# Side-chain replacements in a minibinder for a subtilisin inhibitor domain

A phenylalanine ring marks one side of the site examined here, a patch of β-strands and loops on a subtilisin inhibitor domain-containing protein from Micromonosporaceae. The 67-residue minibinder meets this patch mainly with its first strand and its helix. All structures and binding changes come from a computer model's assessment of each variant, and none is measured.

Target sequence: MRARRVLGALALAGALSLAGAQGAAAGADGVTEFEIYTVNGVKTLTCAPDGGTHPHAKAACAEIDAARGNIAAVPRLPGYGCLDEWDPVLIGVTGTWRGQEVLFSSFESNKGCAAIRHGHIFWY

Starting binder sequence: MLLARQDKEINGKVIRRLDVIQEGDKEVYEVSTFDAKTGEFLSSTVFKAELNSDVAHIRALKELVKN

Predicted starting complex, target first:
């Protein structure tokens, strides 16, 4: 019989299946939920599925995932500036990211800066 | 030395005030409660810095917004 029983087609199918499985499984473990504190009170945030009382849940969840749960590493909200005013406020986050404990707080120079320093997390 | 102050009105009944105070090498967090109508001081709760200051900050923030 001809090259149609060729091992190459089977080998290609096997190789493709290995690559696909690894990426999907790594991102789904554990509960993601937070309480977020600003001068405007407390909001709840859940991710996967995105929800809670946070008005920007989808954006905040995406930003936290990009930073792998490290709130401090979430970049400043682009396109927004904060005033040069010294009237410091305390902000905070407690909860879990994919089952891992998260605890974050920060003194910010003023409430406007606090709102934009970490993406949408404190944008309320 | 006062590092920060933030107020929150609770249900039109009380105003809570979080003061973050530097005392030497330590931070002290005082949450005071006032009558929202008269401004009269009602009570306060003091939290002191712990090994993890994030814990103390979160406790103070929770007290600030408590109903």
């Amino acid at each position: 019989m001809r090259a149609r029983r060729v091992l190459g087609a089977l080998a290609l199918a096997g190789a493709l299946s290995l690559a696909g499985a690894q990426g999907a499984a790594a991102g789904a473990d554990g509960v993601t939920e937070f309480e977020i504190y600003t001068v405007n009170g407390v909001k709840t945030l859940t991710c996967a599925p995105d929800g809670g009382t946070h008005p920007h849940a989808k954006a905040a969840c995406a930003e936290i995932d990009a930073a792998r749960g490290n709130i401090a590493a979430v970049p400043r909200l682009p396109g927004y500036g904060c005033l040069d005013e010294w009237d410091p406020v305390l902000i905070g986050v407690t909860g879990t990211w994919r089952g891992q404990e998260v605890l974050f707080s920060s003194f910010e120079s003023n409430k406007g800066c606090a709102a934009i320093r970490h993406g949408h997390i404190f944008w309320y | 030395m006062l590092l920060a102050r933030q107020d929150k009105e609770i249900n039109g009944k009380v105003i809570r005030r979080l003061d973050v105070i530097q005392e030497g090498d330590k931070e002290v967090y005082e949450v005071s409660t006032f009558d929202a109508k008269t401004g009269e001081f009602l009570s306060s709760t003091v939290f002191k810095a712990e090994l993890n200051s994030d814990v103390a900050h979160i406790r103070a923030l929770k007290e600030l917004v408590k109903n």

The binder's first strand lies along target Pro88 to Leu90 and near target Phe107, while its helix runs from target Leu103 across to target Tyr37. Every replacement is in the binder, and each design is compared with the parent, the best design up to that point.

Design 1. Leu3→Trp changes a strand residue that grazes target Pro88. Asp54→Gln changes a helix residue that rests on target Leu103 and Phe104 and hydrogen-bonds to Ser105. The predicted hold is much tighter, and this design becomes the parent. Trp3 reaches target Trp86 and Phe107, while Gln54 lies against all three of the aspartate's partners without the hydrogen bonds. Added aromatic contact or removal of a charge beside nonpolar residues could account for the gain.

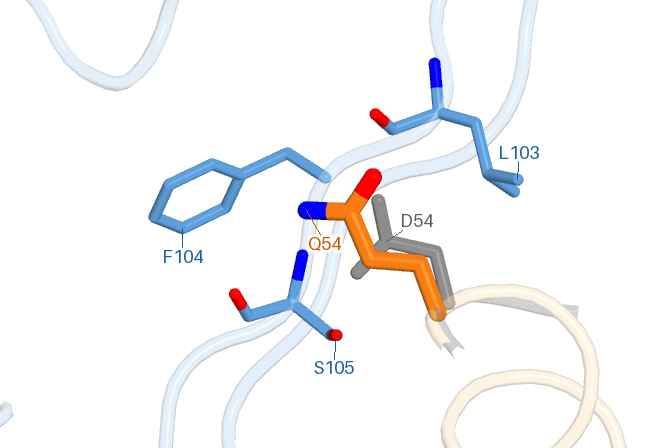
Asp54→Gln beside target Leu103, Phe104 and Ser105, with the old side chain gray, the new one orange and the target blue. In every panel, a dashed line is a polar contact in that particular model; only those that persist from model to model count as bonds in the text.

Design 2. Gln6→Leu is combined with Gln54→Ala. Gln6 touches target Val39 and Val89 and hydrogen-bonds to the Leu90 backbone, and Gln54 covers target Leu103 to Ser105. This form is predicted to grip far less tightly and is dropped. Leu6 keeps the valines but loses Leu90, and Ala54 reaches only Leu103. Thinner contact at either position may be responsible.

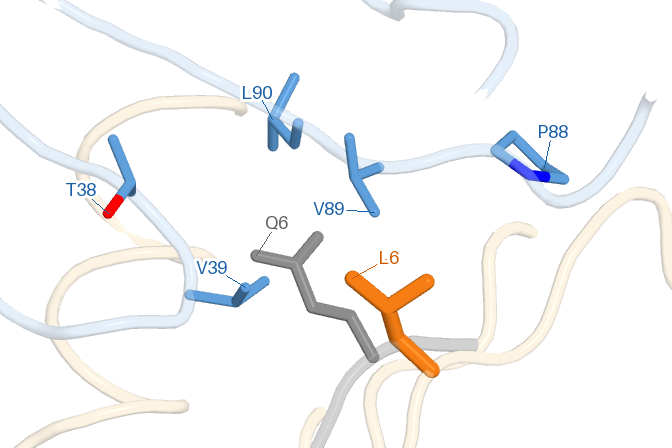
Gln6→Leu near target Val39, Val89 and Leu90.

Design 3. Ala4→Thr alters a strand residue just within reach of target Pro88 and Phe107, and Lys62→Leu a helix residue lying on target Tyr37. In silico, the pair looks like a major downgrade, so the parent stays. Thr4 gains a hydrogen bond to the Pro88 backbone and Leu62 still meets Tyr37, although binder Val65 loses that ring. The contacts offer no clear explanation.

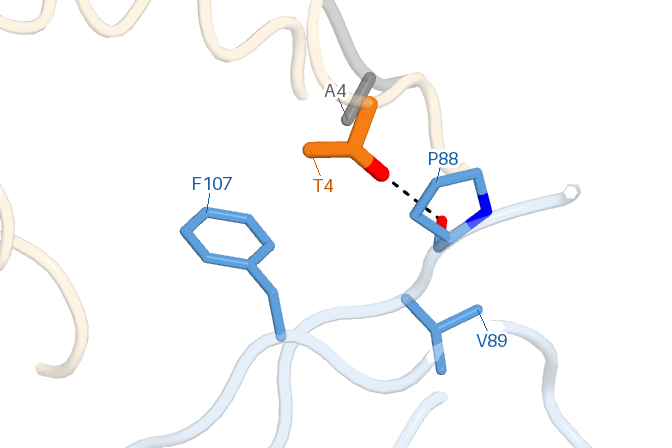
Ala4→Thr near target Pro88, Val89 and Phe107.

Design 4. Val14→Thr and Ile21→Tyr fall in the second strand, where neither original residue steadily touches the target. They seem to enhance predicted affinity, and both are carried forward. The new residues make no steady contact either. However, binder Ala4 settles against target Val89 and Phe107, and binder Arg5 forms a backbone-to-backbone hydrogen bond with target Pro88, while Trp3 leaves target Trp86. The benefit is probably indirect, through the seating of the first strand.

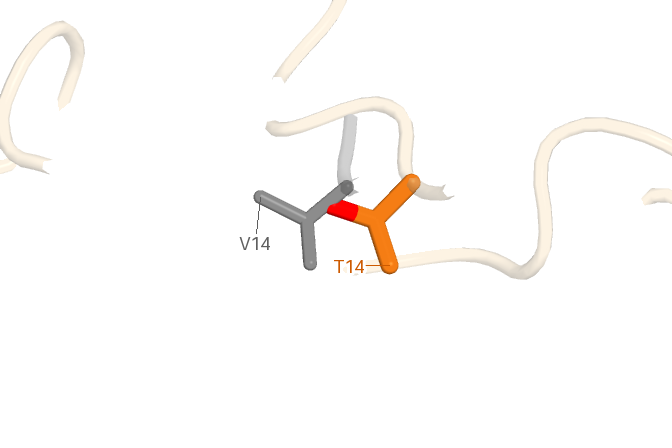
Val14→Thr, with no target residue close enough to be drawn.

Design 5. Leu18→Ala shortens a second-strand residue that brushes target Leu90. Leu61→Ile reshapes a helix residue nestled among target Tyr37, Leu90 and Ile91. The modelled hold is much looser, and neither is kept. Ile61 retains those partners and adds Thr38, but Ala18 makes no steady contact and the Arg5 backbone bond disappears. A smaller residue at 18 or a β-branched one at 61 may shift the strand.

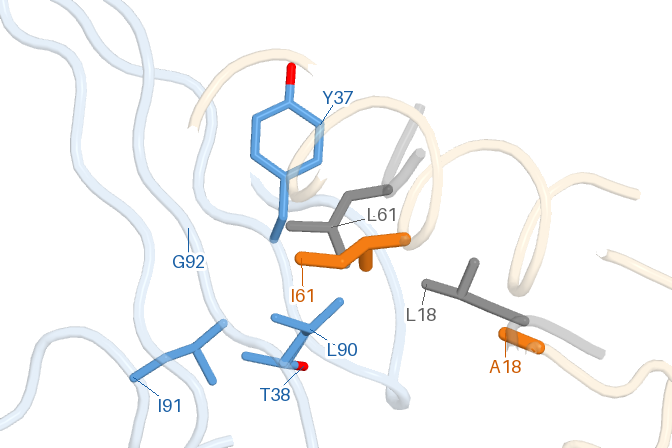
Leu61→Ile and Leu18→Ala with target Tyr37, Thr38, Leu90 and Ile91.

Design 6. Ala4→Ser and Val20→Met both concern neighbours of target Phe107, and Ala4 also touches target Val89. This form is expected to grip less tightly, leaving the parent in place. Met20 adds target Leu90. Ser4 trades Val89 for contact and a hydrogen bond with Pro88, while Arg5 loses its own bond there. The hydroxyl may disturb the backbone pairing, although the methionine could also be at fault.

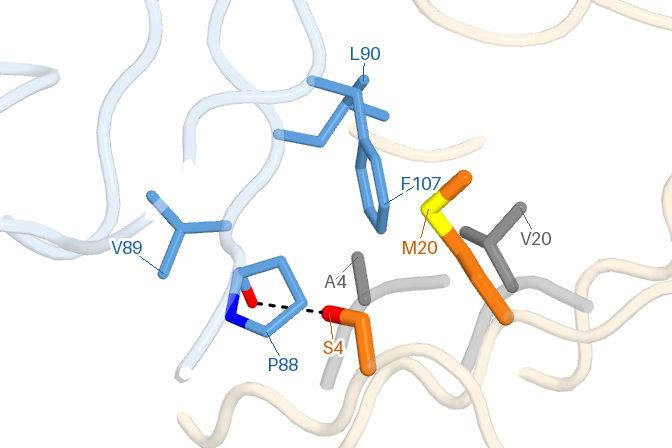
Ala4→Ser and Val20→Met with target Pro88, Val89, Leu90 and Phe107.

Design 7. Asp7→Asn neutralizes a strand residue on the fringe of target Val39, and Gln54→Ala trims the side chain on target Leu103 and Phe104. The computed result is a downgrade and is set aside. Asn7 remains peripheral, Ala54 again loses Phe104, and the Arg5 bond is absent. Alanine is plausibly too short to cover this patch.

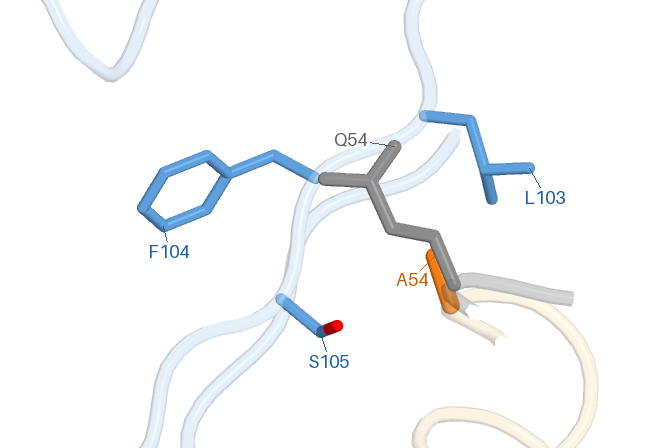
Gln54→Ala beside target Leu103, Phe104 and Ser105.

Design 8. Gln6→Glu accompanies Lys62→Ile. In this parent, Gln6 lies against target Val39, Val89 and Leu90 and bonds to the Leu90 backbone, while Lys62 rests on target Tyr37. Predicted affinity drops sharply, so the parent stands. Glu6 keeps the hydrogen bond but packs only against Val89, and Ile62 stays on Tyr37. A negative charge among nonpolar side chains is a likely cost, as may be the loss of lysine.

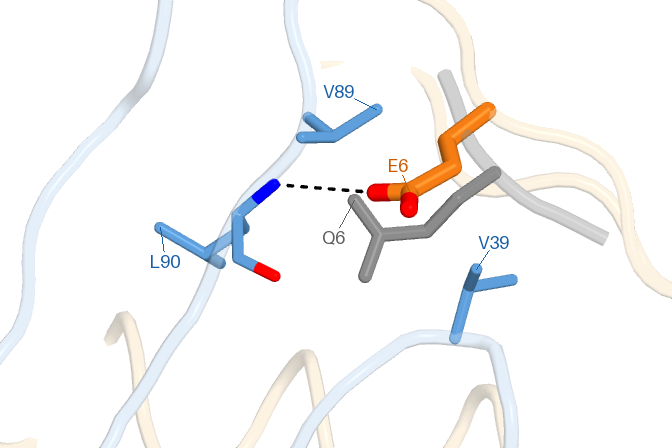
Gln6→Glu near target Val39, Val89 and Leu90.

Design 9. Trp3→Thr removes a ring from target Phe107, and Gln6→Pro removes the glutamine spanning target Val39, Val89 and Leu90. The predicted hold is looser, and both are discarded. Thr3 only skims Pro88 and Pro6 only skims Val39, although binder Leu2 moves onto target Trp86 and Phe107. Both new side chains are probably too short, and proline also suits strands poorly.

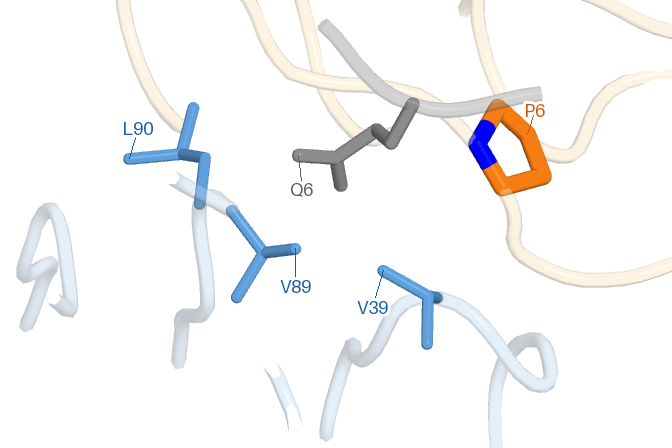
Gln6→Pro near target Val39, Val89 and Leu90.

Design 10. Arg5→Val changes the residue whose backbone pairs with target Pro88, and Lys62→Tyr the one on target Tyr37. The modelled grip is far weaker, and the parent is retained. Val5 loses the pairing, whereas Tyr62 keeps its partner. A less well seated strand may explain this. Alternatively, lysine's charge or flexibility may matter, since leucine, isoleucine and tyrosine all preserve the Tyr37 contact yet appear in much poorer designs.

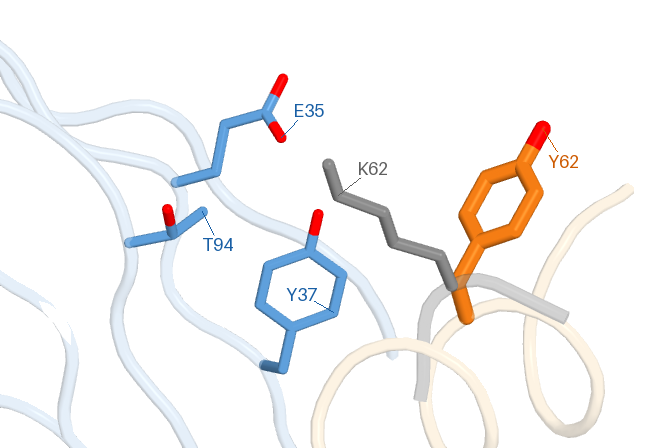
Lys62→Tyr near target Glu35, Tyr37 and Thr94.

Design 11. Lys8→Val affects a strand residue touching target Gly41, and Gln54→Phe the helix residue on target Leu103 and Phe104. The model rates the pair a downgrade, and it goes no further. Val8 shifts to target Val39 and Phe54 adds target Thr94 and Ser105, but binder Ile58 loses Leu103 and the Arg5 bond breaks. The bulky ring may displace its neighbours.

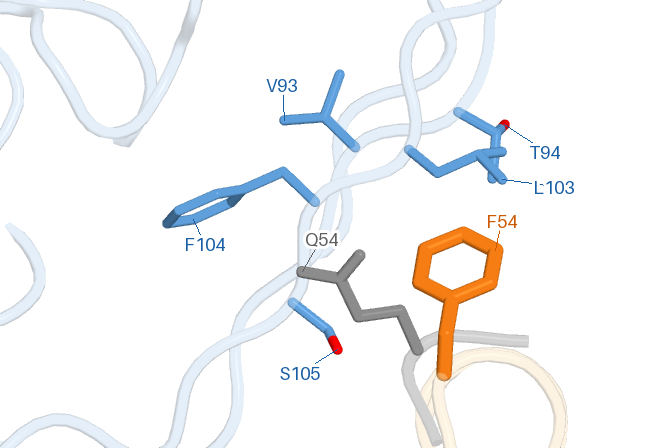
Gln54→Phe beside target Thr94, Leu103, Phe104 and Ser105.

Design 12. Ala4→Tyr enlarges the residue against target Val89 and Phe107, while Gln6→Val shortens the one across target Val39, Val89 and Leu90. Computed affinity is greatly diminished, and the parent stays. Tyr4 spreads over Pro88 to Leu90 and bonds to the Leu90 backbone, but Val6 retains only Val39 and Arg5 loses its pairing. The tyrosine may crowd the strand while the valine falls short.

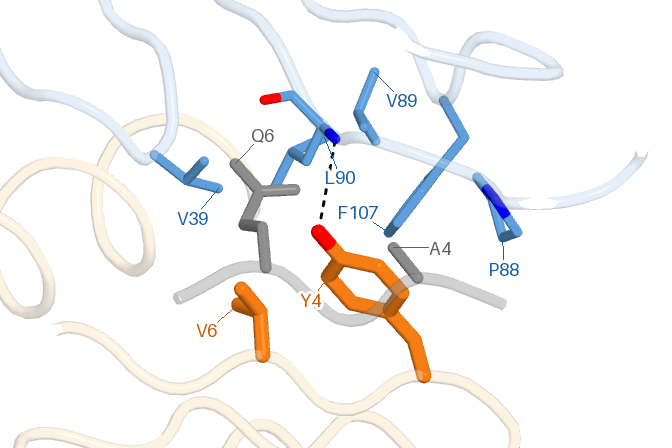
Ala4→Tyr and Gln6→Val with target Val39, Pro88, Val89, Leu90 and Phe107.

Design 13. Arg5→Asn alters the residue paired with target Pro88. Ile58→Thr alters a helix residue covering target Gly92, Val93, Thr94 and Leu103. The predicted hold is much looser, so neither is adopted. Asn5 loses the backbone bond, and Thr58 gives up Gly92 and Val93. Glycine leaves a hollow in the target's surface that isoleucine probably fills better than the smaller, polar threonine.

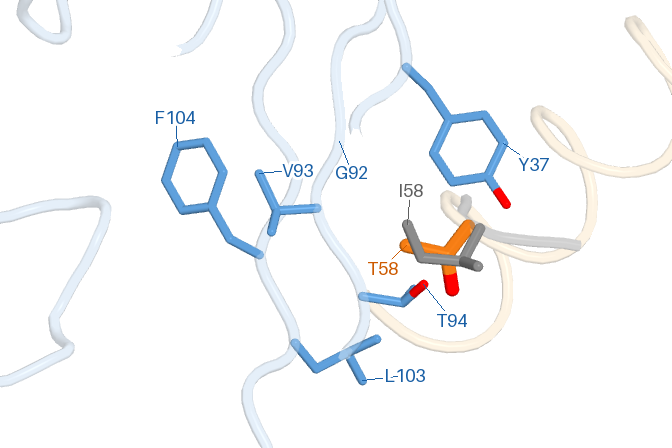
Ile58→Thr near target Gly92, Val93, Thr94 and Leu103.

Design 14. Asp7→Leu, at the edge of target Val39, is paired with Leu61→His, amid target Tyr37, Leu90 and Ile91. This form is predicted to grip far less tightly and is dropped. The model cannot place it on the target with confidence, so its contacts are unknown. A polar ring in a greasy pocket is the likelier cause, though Leu7 cannot be excluded.

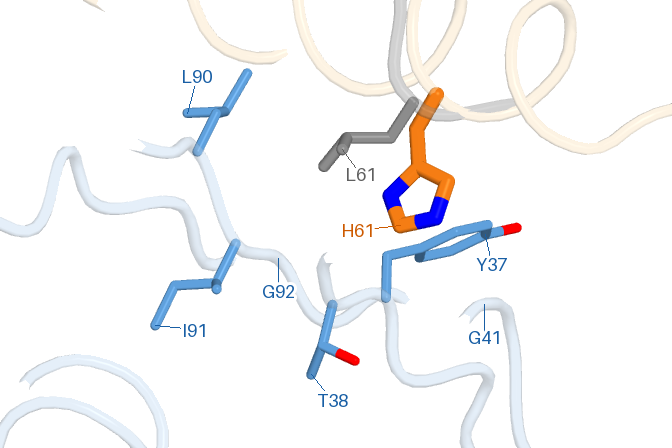
Leu61→His laid onto the parent's pose, near target Tyr37, Leu90 and Ile91.

Design 15. Trp3→Leu restores the starting residue beside target Phe107. Gln6→Met exchanges the glutamine that lies on target Val39, Val89 and Leu90 and bonds to the Leu90 backbone. In silico this looks like an upgrade, and it becomes the parent. Leu3 keeps Phe107, which binder Glu27 now also touches. Met6 covers all three partners without the hydrogen bond, as leucine, glutamate, proline and valine do not. Its long, flexible, nonpolar chain plausibly suits this surface, although Leu3 may share the credit.

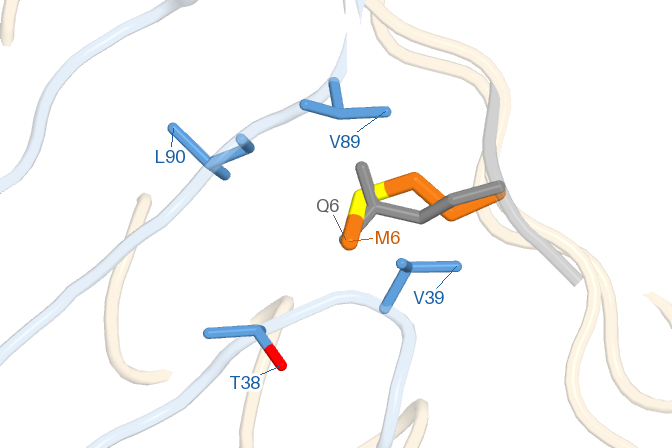
Gln6→Met near target Val39, Val89 and Leu90.

Design 16. Asp7→Lys reverses a charge near target Val39, and Glu27→Asp shortens a third-strand residue touching target Phe107. Predicted affinity seems essentially intact, and the parent is kept. Lys7 stays marginal and Asp27 loses steady contact, suggesting that neither position contributes much.

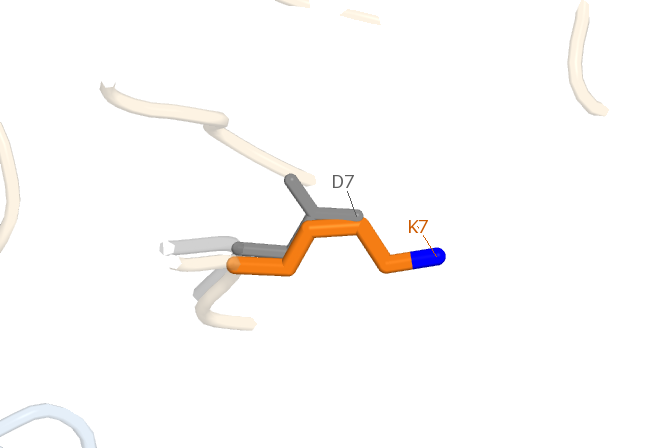
Asp7→Lys, with no target residue close enough to be drawn.

Design 15 is the best overall, with a confidently modelled interface and far better predicted binding than the start. It carries Gln6→Met, Val14→Thr, Ile21→Tyr and Asp54→Gln.

Final binder sequence: MLLARMDKEINGKTIRRLDVYQEGDKEVYEVSTFDAKTGEFLSSTVFKAELNSQVAHIRALKELVKN

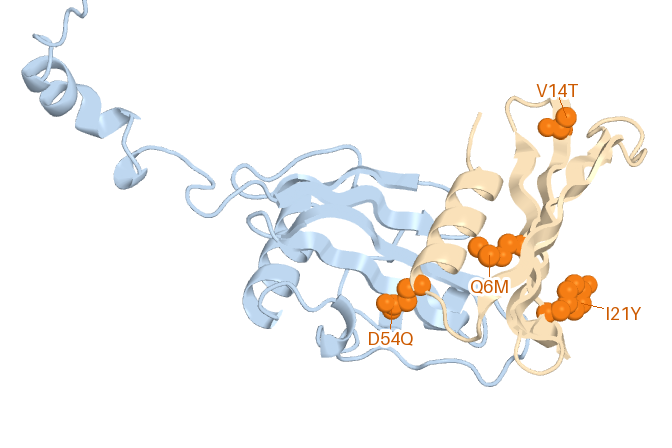
The final complex, with the target pale blue, the binder pale orange and side chains that differ from the start as orange spheres.

Because replacements come in pairs, preferences at single positions remain inferences. The predictions favor a first strand whose backbone pairs with target Pro88 at Arg5, with a small alanine at 4 and a long, uncharged residue at 6, such as methionine, spanning target Val39, Val89 and Leu90. Binder Leu3 and Val20 supply nonpolar cover for target Phe107.

On the helix, they favor glutamine at 54 over target Leu103 and Phe104, isoleucine at 58 over Gly92, leucine at 61 among Tyr37, Leu90 and Ile91, and lysine at 62 on Tyr37. Binder His57, bonded to target Ser105, and Val65, near target Val42, complete the interface but are untested. The predictions argue against hydroxyls or bulk at 4, short or charged residues at 6, alanine or phenylalanine at 54, polar residues at 58 or 61, and hydrophobic substitutes for Lys62.